Engineer: The target is a nuclear transport factor 2 family protein from Dyella: MNIDLEAGLHPTVHRAISALQGGDKLAWLTCFTAAAKLFDNGKRGNFHQFSRDSVGVMHFIAIEHIDSDGRGLRGWLHLDHREEVIAYFKFRVDSTEMCSRLDVARLEGAQHLSLQDDR

The starting antibody Fv, numbered sequentially along each chain, is: VH: EVQLVQSGAEVKKPGSSVKVSCKASGGFTILIIISWVRQAPGQGLEWMGAIIIDFGSANYAQKFQGRVTITADESTSTAYMELSSLRSEDTAVYYCARVDKENFAAQYWGQGTLVTVSS VL: NFMLTQPHSVSESPGKTVTISCTRSSGSFGSSPAQWYQQRPGSAPTTVIYENSKRPSGVPDRFSGSIDSSSNSASLTISGLKTEDEADYYCQSFDRSTTSVIFGGGTKLTVL

Here is the predicted structure of the unmutated complex.
């Protein structure tokens, strides 16, 4: 499933989402700082495990909104088992143009997007 | 005391394949990235590709796409580079290097593996 | 991918200072820093500069790195040249758009 990512995304976020869409874990990791943090509905998650388990599985099938700063997006996200949800991804891009934090949220229901807690 | 130890020198015939191993030991954490670089006699360094050992995810230089396969065995912390359809111009020293994820800067280099392709 | 261009060779006398240039065809070293590797004959490369200007532990402070945005170049400067500094030197940067490592063609340093 291809979507047009050229409009409105910060360049680092564009590379990260393109890596997610293509299942390219190495390209994904190179968009983030060594200490990058993951939050899932506000709860601390495991960024490395998210990268291992979710890149190559999750991808956006439609983007409904991109934040004005180009660092957040909302859309329909394909999950494993053909489940599709409305999800929001927000990236914190630091002064080195690398992502230091990713917040993910499922916008319908109370379920966490990530498969495992960061423990 | 990080070490990268490569398999020994090989002599190959044109048209065959070679598989070079690179075992990482000492002080390794998750997110071990091994880059493969070759150097023909009297020539410069040429990047071939890289892999995240614990994810098994690889990326390749375009010149080698379709001829090189880079794999990993996480249980032994070993990366492998296989080059197929060998030609005499593939005669080179093949290096592995452990690189950082932000800049692919080599932190440690393997000792090199001479591959000689001759009839 | 962008290209990194180095002079083929440089030479200088012991005790003097030499600068090896690395010019980048597109993008900047500010967002994609330069690394520098030393390779003596018959040996694996070793890292002498990373992240434009940082030295790994054990590398003498007479090795320094810098960048110049106006010429889009990186420089390796070696002061107090010693005969043991005679080697090939490679600059390297990373192309984030293709997730690819880019090397310069290398510079042979002769210490006369």
């Amino acid at each position: 499933m291809n979507i047009d990512l050229e409009a409105g995304l910060h360049p680092t976020v564009h590379r990260a989402i393109s890596a997610l869409q293509g299942g390219d874990k190495l390209a994904w990791l190179t968009c983030f700082t060594a200490a990058a943090k993951l939050f899932d509905n506000g709860k601390r998650g495991n960024f490395h495990q998210f990268s291992r388990d979710s890149v190559g599985v999750m991808h956006f099938i439609a983007i409904e909104h991109i934040d004005s700063d180009g660092r957040g997006l909302r859309g329909w996200l394909h999950l494993d088992h053909r489940e599709e949800v409305i999800a929001y991804f927000k990236f914190r891009v630091d002064s080195t143009e690398m992502c230091s934090r990713l917040d993910v949220a499922r916008l319908e229901g109370a379920q966490h997007l990530s498969l495992q807690d960061d423990r | 005391e990080v070490q990268l130890v490569q398999s020994g020198a090989e002599v190959k015939k044109p048209g065959s394949s070679v598989k070079v191993s690179c075992k990482a030991s000492g002080g390794f954490t998750i997110l071990i990235i091994i880059s493969w670089v070759r150097q023909a006699p009297g020539q410069g360094l040429e990047w071939m590709g890289a892999i995240i050992i614990d994810f098994g995810s690889a990326n390749y230089a375009q010149k080698f796409q379709g001829r090189v396969t880079i794999t990993a065995d996480e249980s032994t912390s070993t990366a492998y580079m296989e080059l197929s359809s060998l030609r005499s111009e593939d005669t080179a020293v093949y290096y592995c290097a452990r690189v950082d994820k932000e800049n692919f800067a080599a932190q440690y280099w393997g000792q090199g593996t001479l591959v000689t392709v001759s009839s | 991918n962008f290209m990194l261009t180095q002079p083929h060779s440089v030479s200088e006398s012991p005790g003097k200072t030499v600068t090896i240039s690395c010019t980048r065809s597109s993008g900047s070293f500010g967002s994609s820093p330069a690394q520098w590797y030393q390779q003596r004959p018959g040996s694996a490369p070793t890292t002498v500069i990373y992240e434009n200007s940082k030295r790994p532990s054990g590398v003498p402070d007479r090795f320094s790195g810098s960048i110049d945005s106006s010429s889009n170049s990186a420089s390796l400067t070696i002061s107090g040249l010693k005969t043991e500094d005679e080697a090939d030197y490679y600059c390297q940067s990373f192309d984030r758009s293709t997730t690819s490592v880019i090397f310069g063609g290398g510079t042979k340093l002769t210490v006369l």

Analyst: Every structure and outcome here is computed, not measured in an assay.

Engineer: Say whether heavy-chain N59→S with light-chain T99→D hurts or helps binding.

Analyst: It hurts predicted binding badly. In the parent, light-chain T99 rests against target L26, and heavy-chain N59 grazes target D24 and L26. The variant cannot be placed reliably. A charge beside leucine may be costly, but neither swap can be blamed alone.

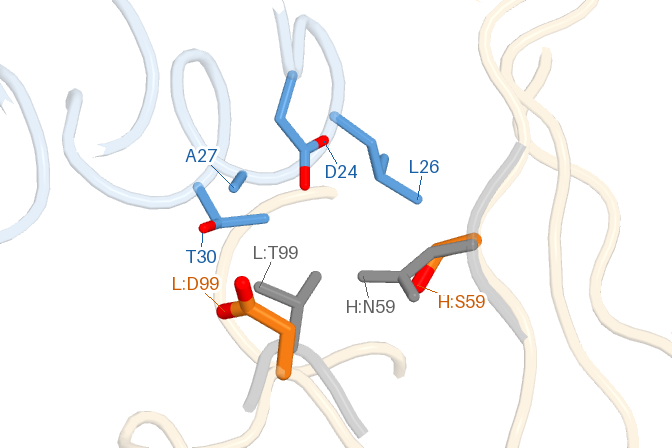
Light-chain T99→D and heavy-chain N59→S are overlaid on the parent's pose, with old side chains gray, new ones orange, and target D24, L26, A27 and T30 blue. These views use one predicted model apiece and draw its polar contacts as dashes; some don't hold up in repeat predictions, and the text doesn't count them.

Engineer: What's the verdict on heavy-chain S57→G?

Analyst: Neutral, with predicted binding about unchanged. This CDR-H2 serine lies against target K25, which glycine only brushes. Heavy-chain I52 now meets that lysine and heavy-chain F55 gains a backbone hydrogen bond with it, which may compensate.

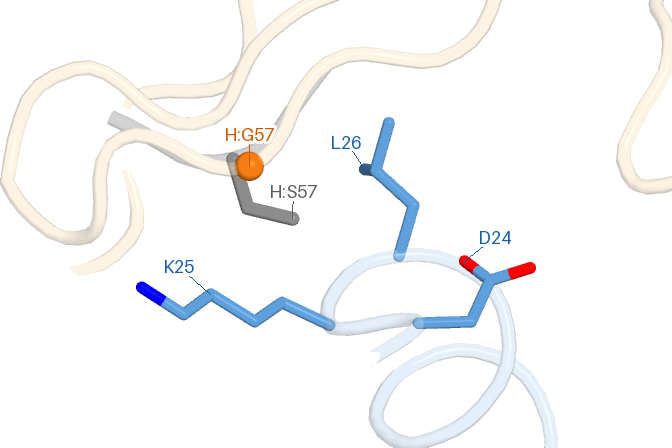
Heavy-chain S57→G is shown with target D24, K25 and L26.

Engineer: Is the variant with heavy-chain F55→Q and E102→V predicted to be the better binder?

Analyst: No, predicted far worse, with no dependable pose. In the parent, heavy-chain F55 nestles among target K25, L29, S51 and R52. Heavy-chain E102 touches target T33 and M98 and hydrogen-bonds to the backbone of A34. Losing the ring, the carboxylate or both could be responsible.

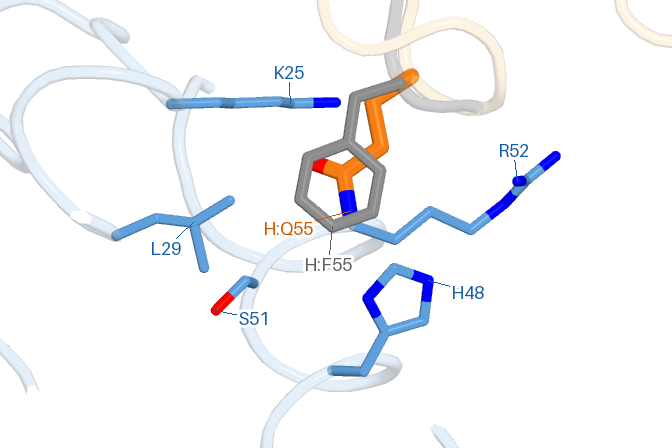
Heavy-chain F55→Q is shown with target K25, L29, H48, S51 and R52.

Engineer: Rank light-chain F94→Y against the parent: which binds more strongly?

Analyst: The parent, by prediction. This CDR-L3 phenylalanine leans on target T30. Tyrosine's added hydroxyl may lack room or a partner, but the variant's placement is too uncertain to tell.

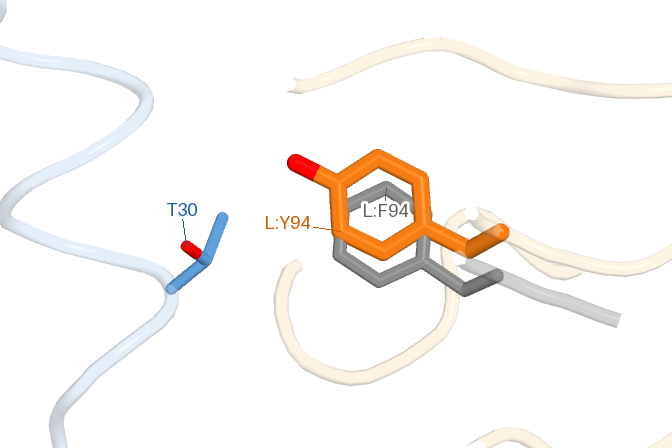
Light-chain F94→Y is shown with target T30.

Engineer: Would heavy-chain I52→V be a gain or a loss for binding?

Analyst: Neither one, as modelled. In CDR-H2, isoleucine reaches target L26 and L29. The shorter valine keeps only L26, and heavy-chain S57 loses target K25, so this patch seems to tolerate a little trimming.

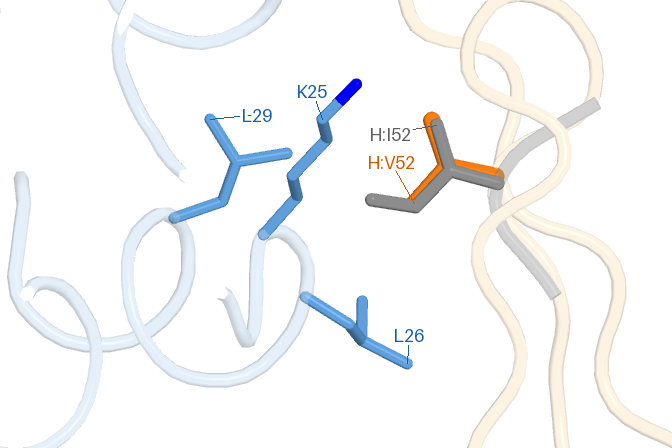
Heavy-chain I52→V is shown with target K25, L26 and L29.

Engineer: Does heavy-chain E102→D hurt or help?

Analyst: Neither, in the prediction. The shorter CDR-H3 acid gives up glutamate's packing and its bond to target A34, merely skimming target F32 and M98. Heavy-chain K101 also loses its bond to the target T33 backbone. A new hydrogen bond from heavy-chain N59 to target D24 may offset this.

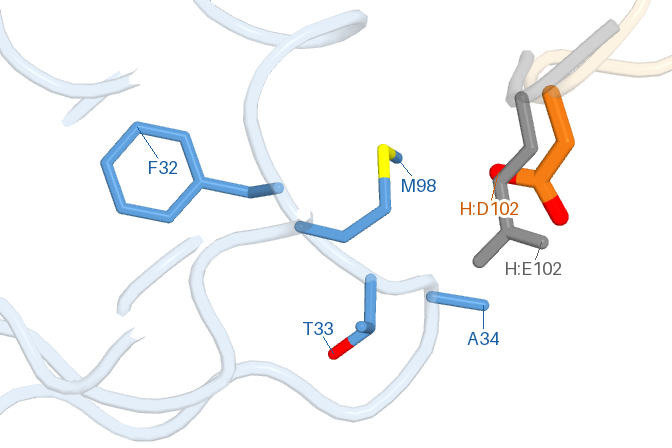
Heavy-chain E102→D is shown with target F32, T33, A34 and M98.

Engineer: What's the verdict on heavy-chain N59→F?

Analyst: Unfavourable, with much weaker predicted binding and no trustworthy pose. The CDR-H2 asparagine sits just within reach of target D24 and L26. A bulky ring may crowd that spot while offering the aspartate no hydrogen bond.

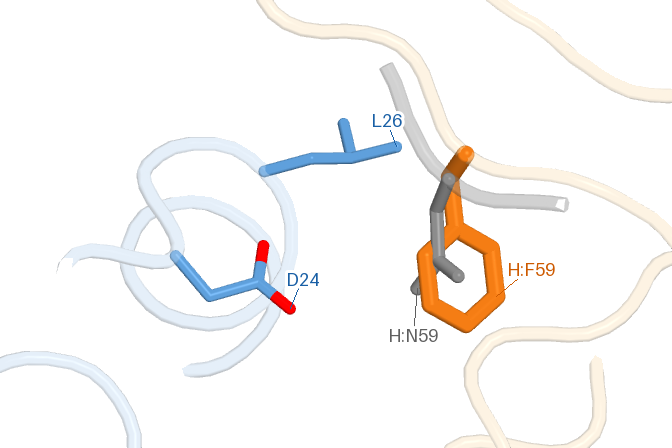
Heavy-chain N59→F is shown with target D24 and L26.

Engineer: Is the light-chain T99→Y variant predicted to bind better?

Analyst: No, predicted far worse. The compact CDR-L3 threonine fits against target L26. Tyrosine is plausibly too large, though there is no reliable pose to confirm it.

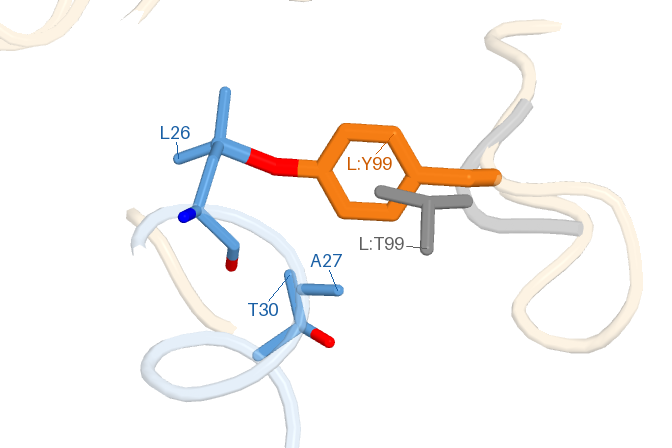
Light-chain T99→Y is shown with target L26, A27 and T30.

Engineer: How does heavy-chain F104→M rank against the parent?

Analyst: The variant is predicted to bind far more strongly and becomes the parent. In CDR-H3, phenylalanine contacts target L26 and T30, while methionine here keeps only L26. The gains lie nearby: heavy-chain I52 meets target K25, heavy-chain N59 hydrogen-bonds to target D24, and light-chain T99 reaches target A27. Replacing a rigid ring with a flexible hydrophobic chain may let neighbouring loops settle against this helix.

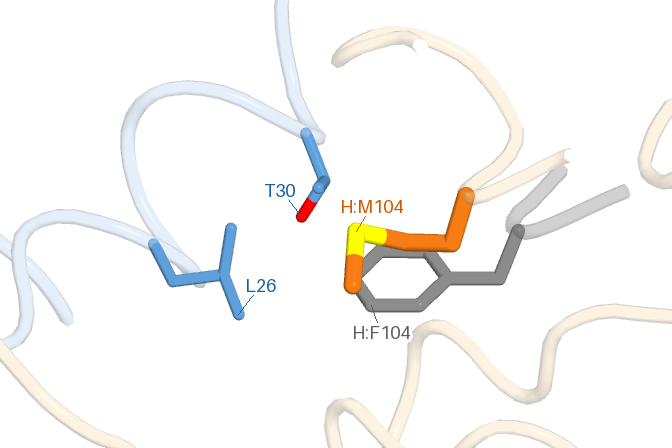
Heavy-chain F104→M is shown with target L26 and T30.

Engineer: Would heavy-chain K101→H be a gain or a loss?

Analyst: A predicted gain, and it is carried forward. The CDR-H3 lysine touches target A34 and hydrogen-bonds to the target T33 backbone. Histidine keeps both, adding contact with target L29 and a bond to the target F32 backbone. Its ring seems suited to a spot where exposed backbone adjoins a hydrophobic side chain. Light-chain R96 also comes against target R15, despite their like charges.

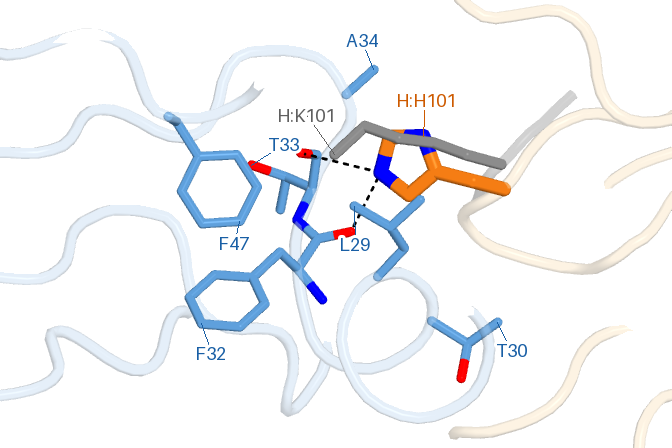
Heavy-chain K101→H is shown with target L29, F32, T33 and A34.

Engineer: Say whether heavy-chain I30→H hurts or helps.

Analyst: Neither, as computed. The CDR-H1 isoleucine lies against target H48, whereas histidine makes no lasting contact, suggesting that this interaction contributes little.

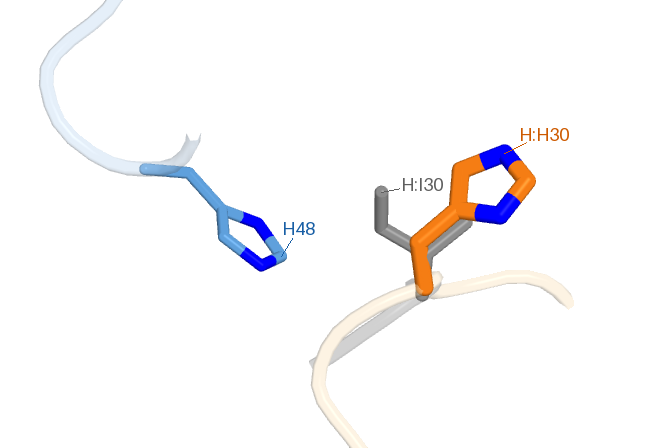
Heavy-chain I30→H is shown with target H48.

Engineer: What's the verdict on heavy-chain F55→W with light-chain T98→R?

Analyst: Neutral for predicted binding. Tryptophan covers the same target residues as phenylalanine: K25, L29, H48, S51 and R52. Light-chain position 98 has no steady partner on the target either way. Heavy-chain I52 loses target L29, and heavy-chain D54 loses its hydrogen bond to target H48, at no evident net cost.

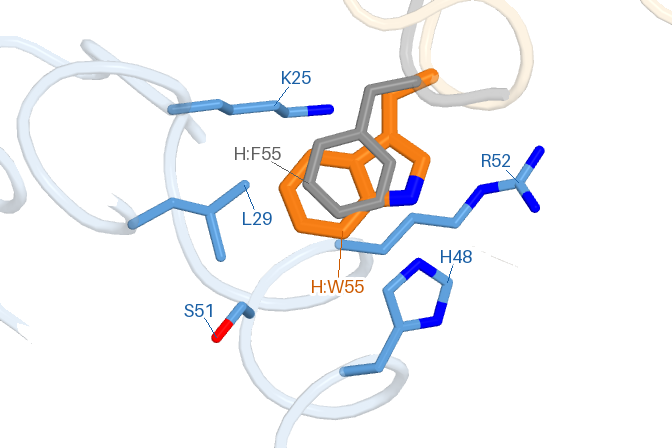
Heavy-chain F55→W is shown with target K25, L29, H48, S51 and R52.

Engineer: Is heavy-chain F55→W alone predicted to make a better binder?

Analyst: No, predicted comparable, so phenylalanine stays. The ring again keeps its partners, while the same heavy-chain I52 and D54 contacts disappear. Light-chain R96 also eases away from the charge of target R15. The site apparently accepts either aromatic without rewarding extra size.

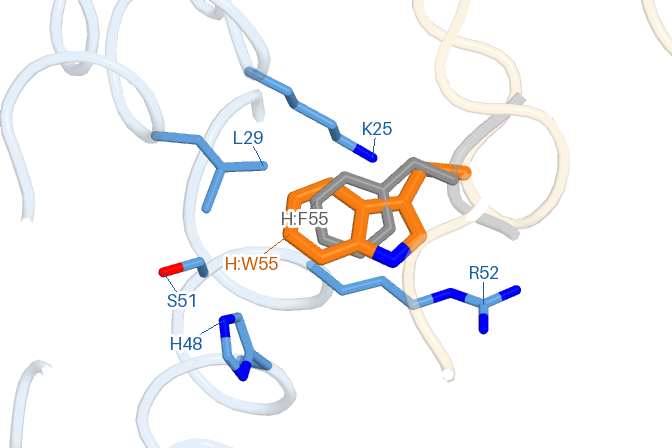
The single swap heavy-chain F55→W is shown with target K25, L29, H48, S51 and R52.

Engineer: Rank heavy-chain N59→Y against the parent.

Analyst: The parent is predicted to bind far more strongly. Its asparagine hydrogen-bonds to target D24 and rests on target L26. Tyrosine keeps L26 but trades the D24 bond for bonds to the backbone of target K25 and L26. Meanwhile, heavy-chain I52, S57 and E102 lose their packing against target L29, K25 and A34, respectively. As with phenylalanine, bulk here probably disturbs the wider fit.

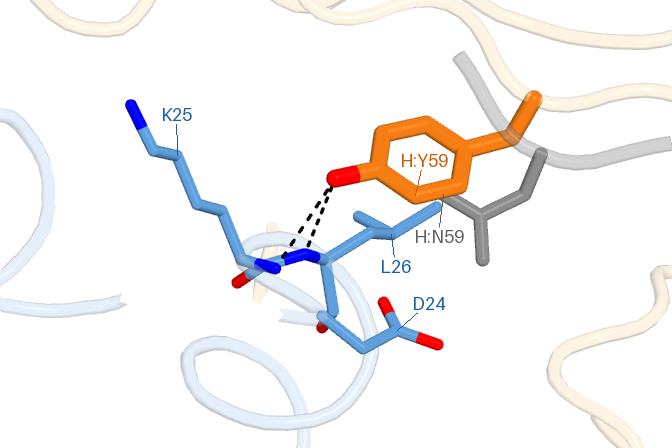
Heavy-chain N59→Y is shown with target D24, K25 and L26.

Engineer: Would heavy-chain F28→S with L31→F be a gain or a loss?

Analyst: A gain in modelled binding, and both CDR-H1 swaps join the parent. Position 28 makes no stable target contact before or after. At 31, leucine reaches only target H48, while phenylalanine adds target L29 and F47. That broader packing may outweigh heavy-chain H101 losing its bond to target F32 and heavy-chain E102 its packing against target A34. Still, neither swap is tested alone, so the credit belongs to the pair.

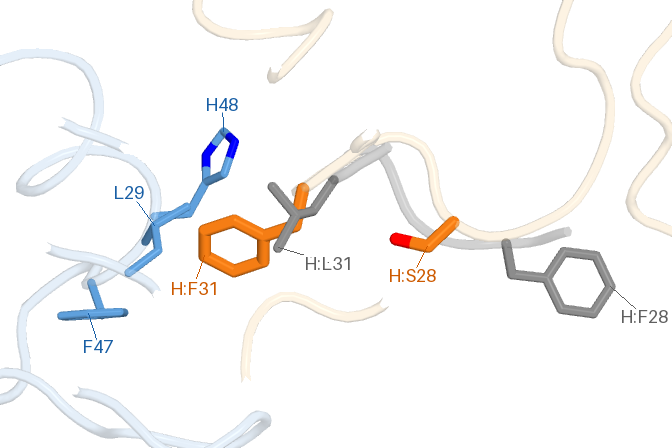
Heavy-chain L31→F and F28→S are shown with target L29, F47 and H48.

Engineer: Does light-chain G30→R hurt or help?

Analyst: Neither, by prediction, so glycine stays. This CDR-L1 position has no persistent target contact, and even arginine only grazes target T96. It is probably too peripheral to matter much.

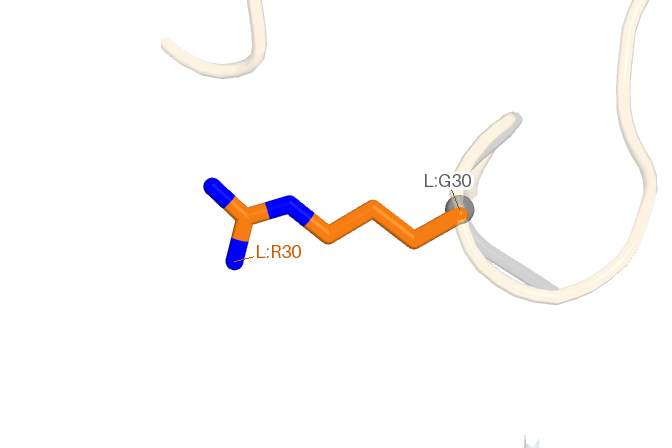
Light-chain G30→R is shown with no target residue close enough to draw.

Engineer: Which design ranks best overall?

Analyst: The one carrying heavy-chain F28→S, L31→F, K101→H and F104→M. It has a confidently modelled interface and is predicted to bind far better than the start: VH: EVQLVQSGAEVKKPGSSVKVSCKASGGSTIFIIISWVRQAPGQGLEWMGAIIIDFGSANYAQKFQGRVTITADESTSTAYMELSSLRSEDTAVYYCARVDHENMAAQYWGQGTLVTVSS VL: NFMLTQPHSVSESPGKTVTISCTRSSGSFGSSPAQWYQQRPGSAPTTVIYENSKRPSGVPDRFSGSIDSSSNSASLTISGLKTEDEADYYCQSFDRSTTSVIFGGGTKLTVL

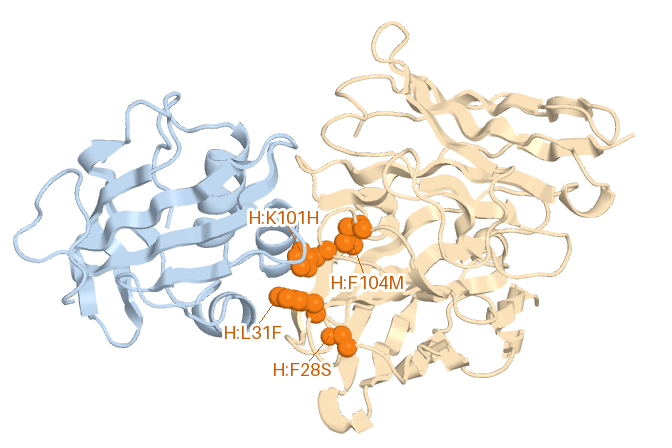
The final complex shows the target in pale blue, the binder in pale orange, and side chains changed from the start as orange spheres.

Engineer: What does this target want from a binder?

Analyst: The predictions favour close, largely hydrophobic packing around target L26 and L29, extending toward F47 and H48. On the heavy chain, that means flexible methionine at 104, an aromatic at 55, and histidine at 101 to combine packing with a bond to the target backbone. Heavy-chain F31 is favoured too, at least alongside S28.

They also favour keeping heavy-chain N59 as a small polar partner for target D24, light-chain T99 against target L26 and A27, and light-chain F94 against target T30. Avoid aromatic bulk at heavy-chain 59 and tyrosine at light-chain 94 or 99. Near target L26, a side chain that lets its neighbours fit appears to be worth more than one that adds contacts of its own.